Nanobody variants against UPF0122 protein GX754_09155

The starting design was a 120-residue nanobody (VHH), modelled against the N-terminal segment and nearby helices of UPF0122 protein GX754_09155 from Eubacteriales. All structures and binding effects here came from prediction, and none from laboratory measurement.

Starting binder: EVQLVESGGGLVQPGGSLTLSCAASGFTVSDYPMAWYRQAPGKKRELVAGVFLYDYTRYMDSVKGRFTISRDNAKNSVYLQMNSLRAEDTAVYYCAAAENTVDEDDIDYWGQGTLVTVSS

Target: MKNVYEIGLLADFYGQLLTRRQYEIIDMYYNNDYSLGEIAEHLGISRQGVYDNLKRGKNLLIGFEKKMGLVEKHLKREYAVKKIMELISELDARDTNSNNREGYRKIVECLESLKED

Folding the sequences together gives this model.
Amino acid sequence: MKNVYEIGLLADFYGQLLTRRQYEIIDMYYNNDYSLGEIAEHLGISRQGVYDNLKRGKNLLIGFEKKMGLVEKHLKREYAVKKIMELISELDARDTNSNNREGYRKIVECLESLKED
Amino acid sequence: EVQLVESGGGLVQPGGSLTLSCAASGFTVSDYPMAWYRQAPGKKRELVAGVFLYDYTRYMDSVKGRFTISRDNAKNSVYLQMNSLRAEDTAVYYCAAAENTVDEDDIDYWGQGTLVTVSS
């Protein structure tokens, strides 16, 4: 299986399963662009301690996703919604039948509600 | 044999635009995380943008809204569209591919780099 996931996104889904320290370090590094040295200084720990926490947290997050697949399912759904939106836009643009306009509108409304949820 | 070949770097004025290209051979770009890294003189190499499963993308904060990563599966290529360029964007830009994550120590393949210079 190809492991193509972005660690910051894994932390958004599984961060509650990490220790507070692991989550803080992961979030600072992957979601907020802090360097290892900046994190070490900010948290008052060694650079090696930051690195060890990043590595452990990263491996835990990958393991959770291998078991649960929540991020992959999320991304697959978002991609499908995006593609359906594109197809509906193309059909709507080419379709002059007024009976179909309400149908396209309802489909778009349903798809938009999925993106918000 | 895997190769990543960058192109499109050059000299540009502040506020200008460039498109970097990365032609891949030896693997299919849609199958792996792809990223652009950059390294300014005397600085650590830093992740600029990544493209992931189902075309999910991430950007470093300083380039959000200005840079766009994309891939073209037909040309087996990855692009970095850079708009509103600033002097601090001056760096050698590297294309990168990995089987796991785009963390620097997880990168399996690096390109040779292409220089982008932003100066008045």

Numbering is sequential along each chain and follows no antibody scheme. The binder's P33 in CDR1 lay against target V4. In CDR2, F52, L53, Y54 and Y56 covered the target's V4, Y5, E6 and L9 and its helical E72, L75, K76 and Y79, while binder R58 paired with target E6. In CDR3, T101 met target I7, and D103 and D106 formed salt bridges with target K58.

Each round applied one or two swaps to the parent sequence, meaning the best binder so far.

Round 1. After F52S/L53V, the binder was predicted to hold the target far more loosely than the parent sequence did. F52 had rested on target Y5 and E6, and L53 on target V4, Y5 and E72. The variant could not be placed reliably. Smaller side chains probably gave up packing, but neither swap was tested alone.

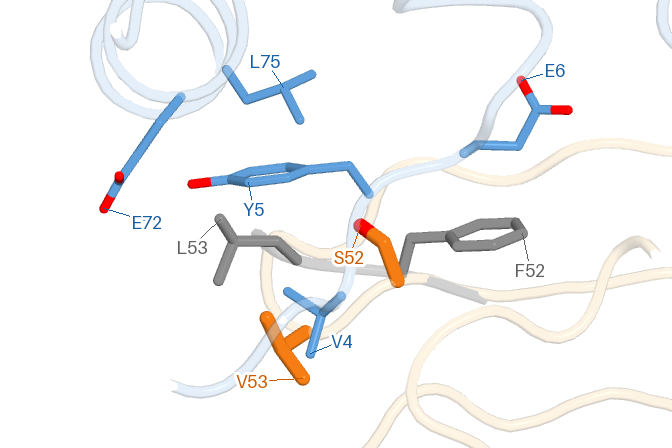
F52S/L53V laid onto the parent's pose near target V4, Y5, E6 and E72, with old side chains gray, new ones orange and target residues blue. Dashes in these pictures mark polar contacts in a single prediction; the discussion ignores those that don't recur across predictions.

Round 2. After D103S, the predicted affinity was lower. D103 had packed against and hydrogen-bonded to target Y30 while pairing with target K58. No dependable pose emerged, but serine is shorter and uncharged, so the missing salt bridge was a plausible cause.

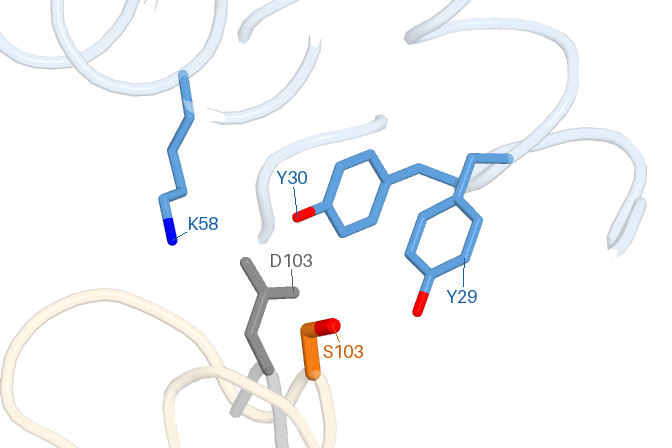
D103S beside target Y29, Y30 and K58.

Round 3. With L53G/Y56D, the modelled association seemed to deteriorate. L53 had touched target V4, Y5 and E72, and Y56 had covered target E6, L9 and L75. The new arrangement was uncertain. Lost nonpolar surface and an added negative charge near target E6 could both have contributed.

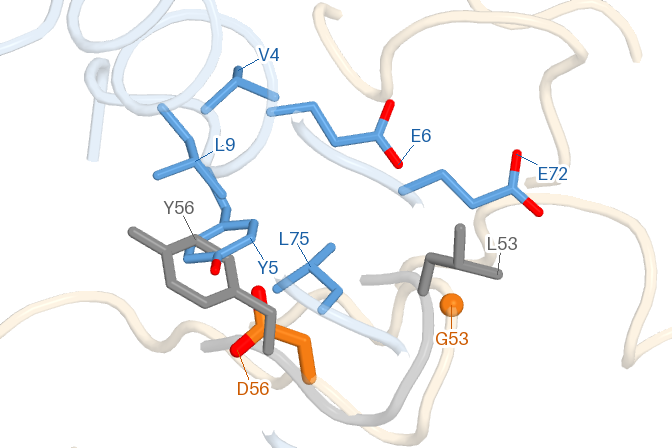
L53G/Y56D among target V4, Y5, E6, L9, E72 and L75.

Round 4. Checked in silico, Y56F looked like a large downgrade. The swap removed only the hydroxyl from a ring that had lain against target E6, L9 and L75. That group may suit the partly polar surroundings, but no hydrogen bond had been identified and the variant lacked a reliable pose, leaving the loss unexplained.

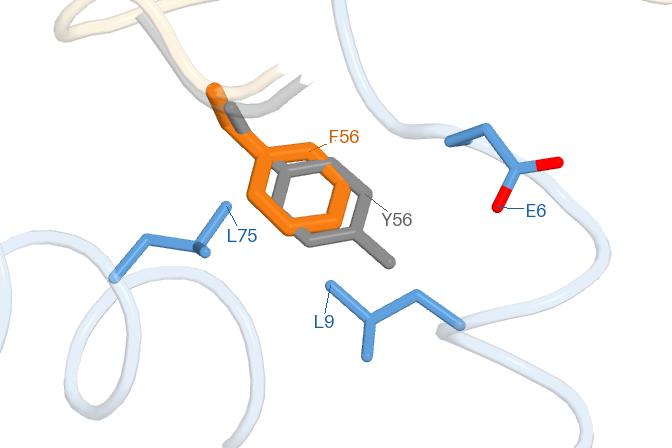
Y56F laid onto the parent's pose beside target E6, L9 and L75.

Round 5. D31Y/Y56F in the binder weakened predicted binding. D31 had only grazed target K2 and V4, whereas Y56 sat against target E6, L9 and L75. The variant's placement was unclear, though round 4 suggested that Y56F was enough to cause a loss.

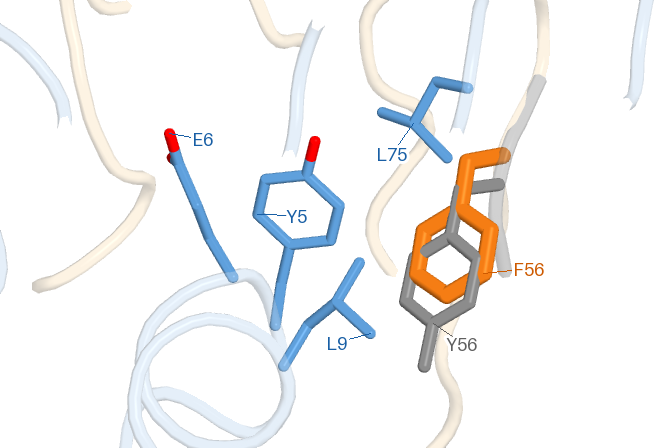
Y56F with target Y5, E6, L9 and L75.

Round 6. The prediction was that D106G greatly weakened binding. Glycine removed the carboxylate that had paired with target K58, and it may also have made CDR3 more flexible. Without a trustworthy pose, these effects could not be separated.

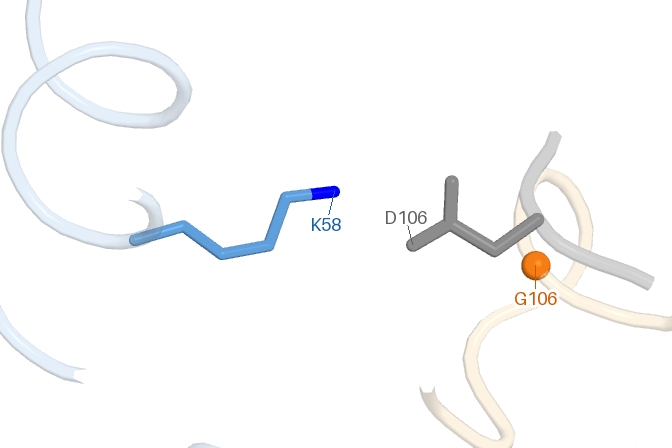
D106G near target K58.

Round 7. After L53S, the binder was predicted to hold on about as tightly as the parent sequence, which was retained. Serine kept the contact with target Y5, gave up packing on target V4 and E72, and hydrogen-bonded to the V4 backbone. The polar bond may have offset the smaller surface.

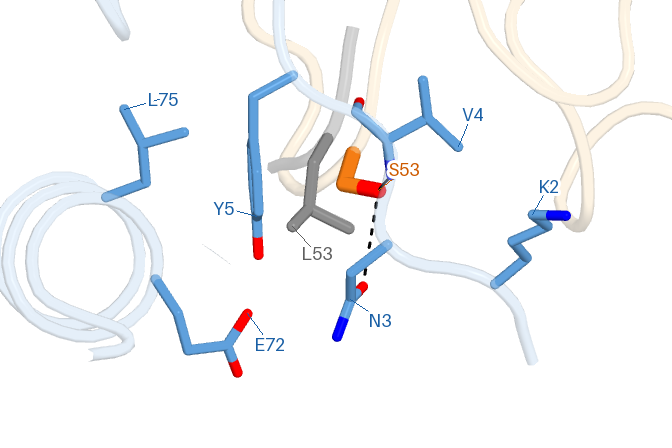
L53S alongside target K2 through Y5, E72 and L75.

Round 8. After F52Y/N100D, the computed affinity was about the same, and neither swap was kept. Y52 lay on target Y5 and E6 as phenylalanine had. N100 had brushed target N3, V4 and Y5, while D100 made a backbone-to-backbone hydrogen bond with Y5. Binder Y32 also reached target K2, but these additions brought no evident net gain.

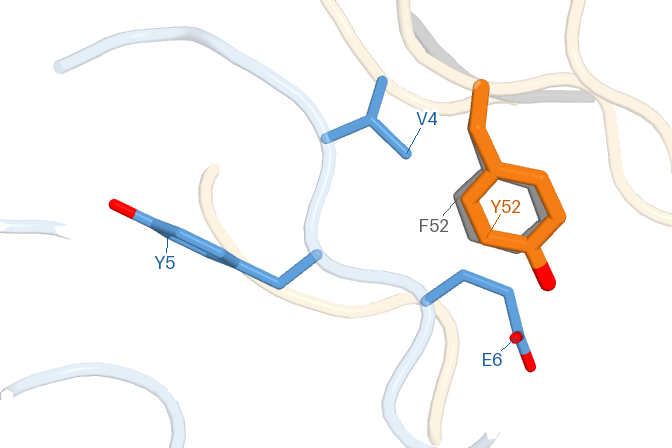
F52Y against target V4, Y5 and E6.

Round 9. With Y54M/N100M, the modelled association seemed to deteriorate sharply. Y54 had spanned target L75, K76 and Y79, while N100 made only glancing contact. Losing the broad aromatic ring was therefore the likelier cause, although the swaps came together and the variant had no convincing pose.

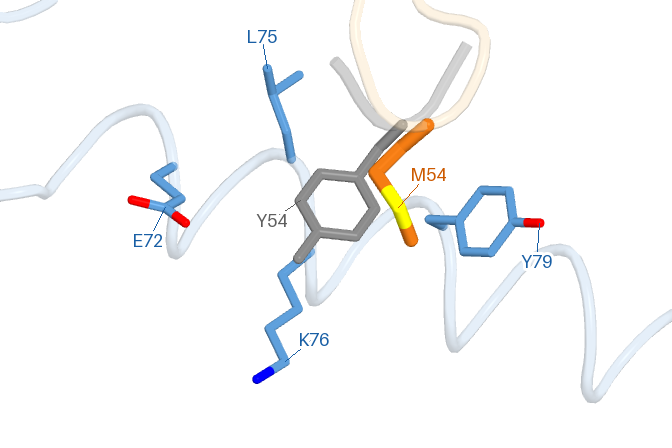
Y54M laid onto the parent's pose near target E72, L75, K76 and Y79.

Round 10. Checked in silico, P33A looked like an upgrade, and it entered the parent sequence. Both proline and alanine rested on target V4, so that contact did not explain the gain. Releasing proline's backbone constraint may have let CDR1 settle more comfortably.

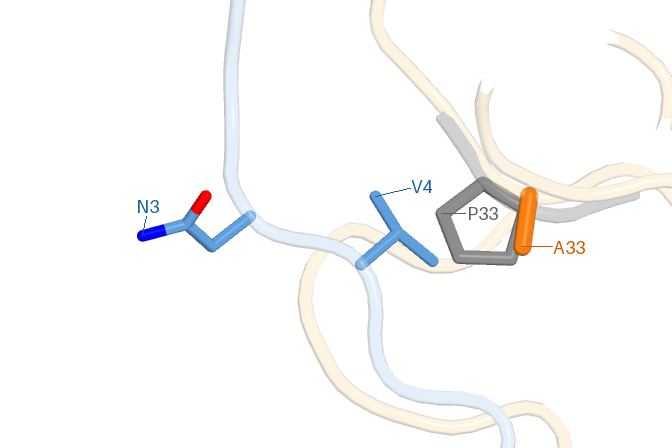
P33A next to target N3 and V4.

Round 11. F52N in the binder greatly weakened predicted binding. Asparagine touched target V4 instead of Y5 and E6. Binder L53 lost target M1, and binder R58 lost its packing on target E6 and its hydrogen bond to the target Y30 backbone. A new salt bridge from binder D55 to target K82 did not compensate. The ring probably helped seat CDR2.

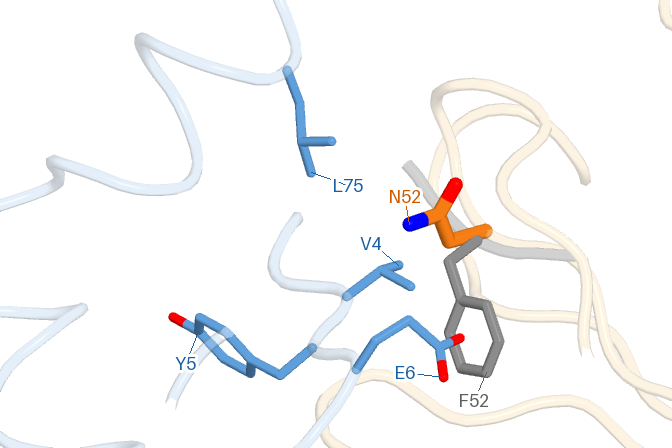
F52N among target V4, Y5, E6 and L75.

Round 12. Y56R/D106Y was expected to weaken binding severely. R56 formed salt bridges with target E6 and E78 and kept target L75, but left L9. Y106 traded its predecessor's salt bridge for packing on target K58 and I62 and a hydrogen bond to target N59, while binder D105 took over the pairing with K58. Binder R58, D61 and E99 lost polar links to target N31, D33 and K2, respectively, suggesting that the new contacts came at the cost of the wider fit.

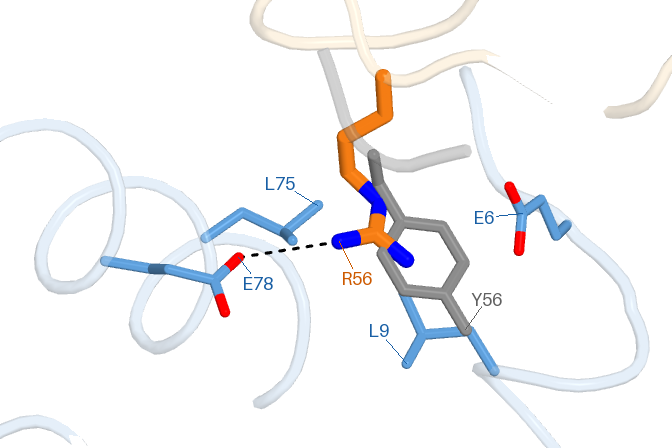
Y56R with target E6, L9, L75 and E78.

Round 13. After D103S, now on the P33A background, the binder was predicted to hold on far more loosely than the parent sequence. Serine still touched target Y30 but lost the hydrogen bond to it and the salt bridge with target K58. Binder D61 also lost its backbone hydrogen bond to target D33. Together with round 2, this pointed to a need for the carboxylate.

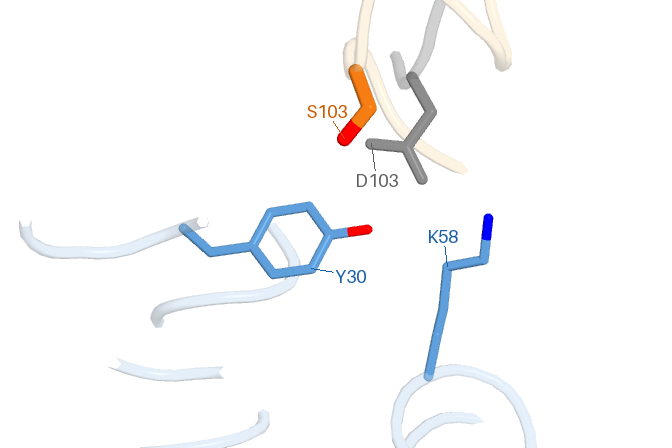
D103S beside target Y30 and K58.

Round 14. After E99R, the predicted affinity was higher, and the swap was carried forward. E99 had packed against target K2 and formed a salt bridge with it, whereas arginine only skimmed target N3 and V4. The contacts did not explain the improvement, but that salt bridge was evidently dispensable.

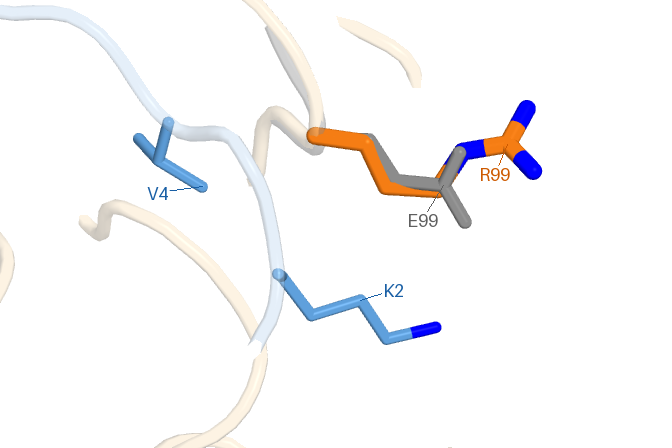
E99R near target K2 and V4.

Round 15. With L53Q/N100L, the modelled association seemed to improve, and both swaps joined the parent sequence. Q53 stayed against target M1, exchanged target E72 for L75, and hydrogen-bonded to the target V4 backbone. L100 preserved the backbone hydrogen bond that N100 now made with target Y5 and added packing on that residue. Either swap, or both, could have supplied the gain.

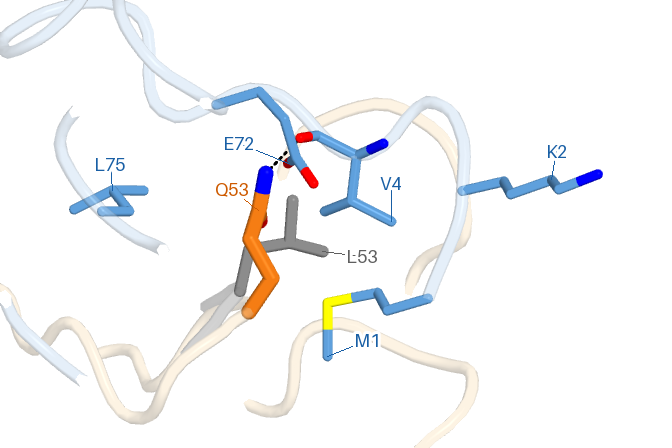
L53Q among target M1, K2, V4, E72 and L75.

Round 16. Checked in silico, Y56F/R99Y looked like a downgrade. F56 retained the contacts with target E6, L9 and L75, and Y99, like arginine, scarcely reached target K2, N3 and V4. These contacts offered no explanation, although round 4 made the missing hydroxyl a reasonable suspect.

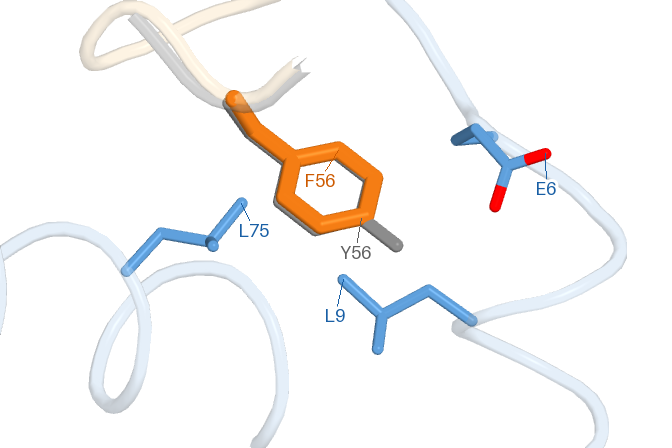
Y56F against target E6, L9 and L75.

Round 17. L100I in the binder left predicted binding about as it was, and leucine stayed. Isoleucine kept the backbone hydrogen bond with target Y5 but no longer packed against it, suggesting that this packing contributed little.

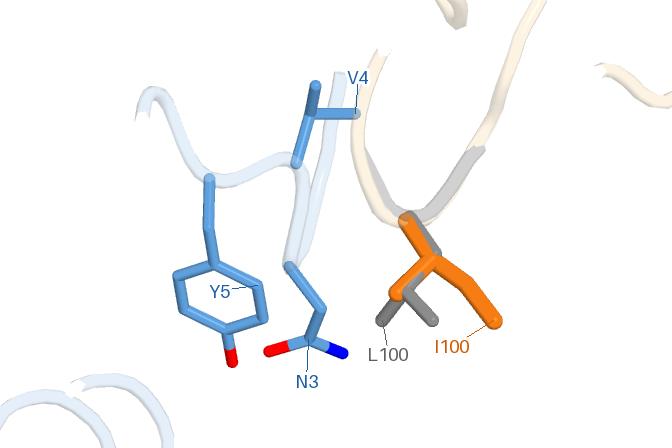
L100I alongside target N3, V4 and Y5.

Round 18. The prediction was that D31N left binding essentially unchanged, and it was not adopted. Aspartate had lightly touched target M1 and V4, and asparagine brushed only M1. Charge at this peripheral position appeared to matter little.

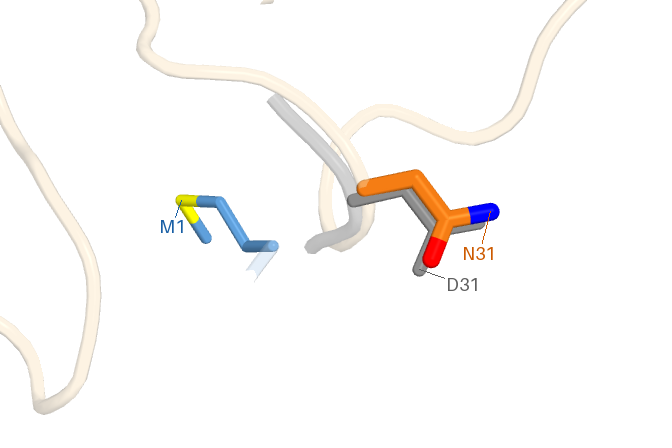
D31N near target M1.

The best design in the series carried P33A/L53Q/E99R/N100L. It was predicted to bind far better than the starting design, with a confidently modelled interface.

Final binder: EVQLVESGGGLVQPGGSLTLSCAASGFTVSDYAMAWYRQAPGKKRELVAGVFQYDYTRYMDSVKGRFTISRDNAKNSVYLQMNSLRAEDTAVYYCAAARLTVDEDDIDYWGQGTLVTVSS

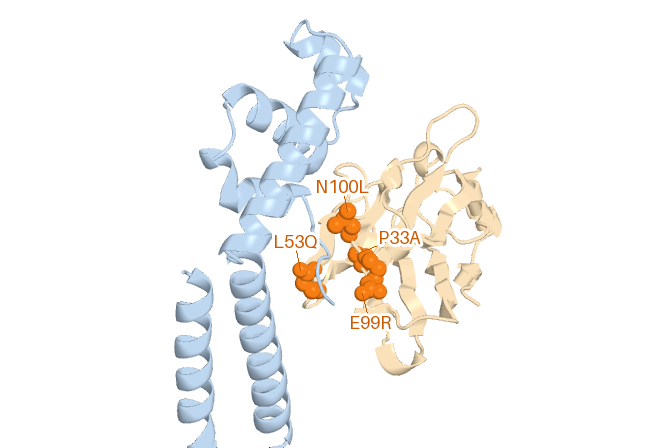
The final complex, with the target pale blue, the binder pale orange and side chains that differ from the start as orange spheres.

Overall, the predictions favored an aromatic CDR2, with F52 on target V4, Y5 and E6, and Y56 on target E6, L9 and L75. Tyrosine appeared acceptable at binder position 52, whereas every variant that replaced Y56 fared worse. Y54, lying along the target helix from E72 to Y79, probably mattered too, though it was changed only in a pair. In CDR3, the predictions favored aspartates at 103 and 106 facing target K58, with D103 also bonding to target Y30. Binder R58, D61 and T101 made further contacts but were never varied.

Around the target's N-terminus, the favored binder had alanine at 33, arginine rather than glutamate at 99, and a glutamine at 53 that reached the target V4 backbone, combined with leucine or isoleucine at 100. The predictions argued against small polar residues at 52, removing the hydroxyl at 56, and neutralizing either acid that faced target K58.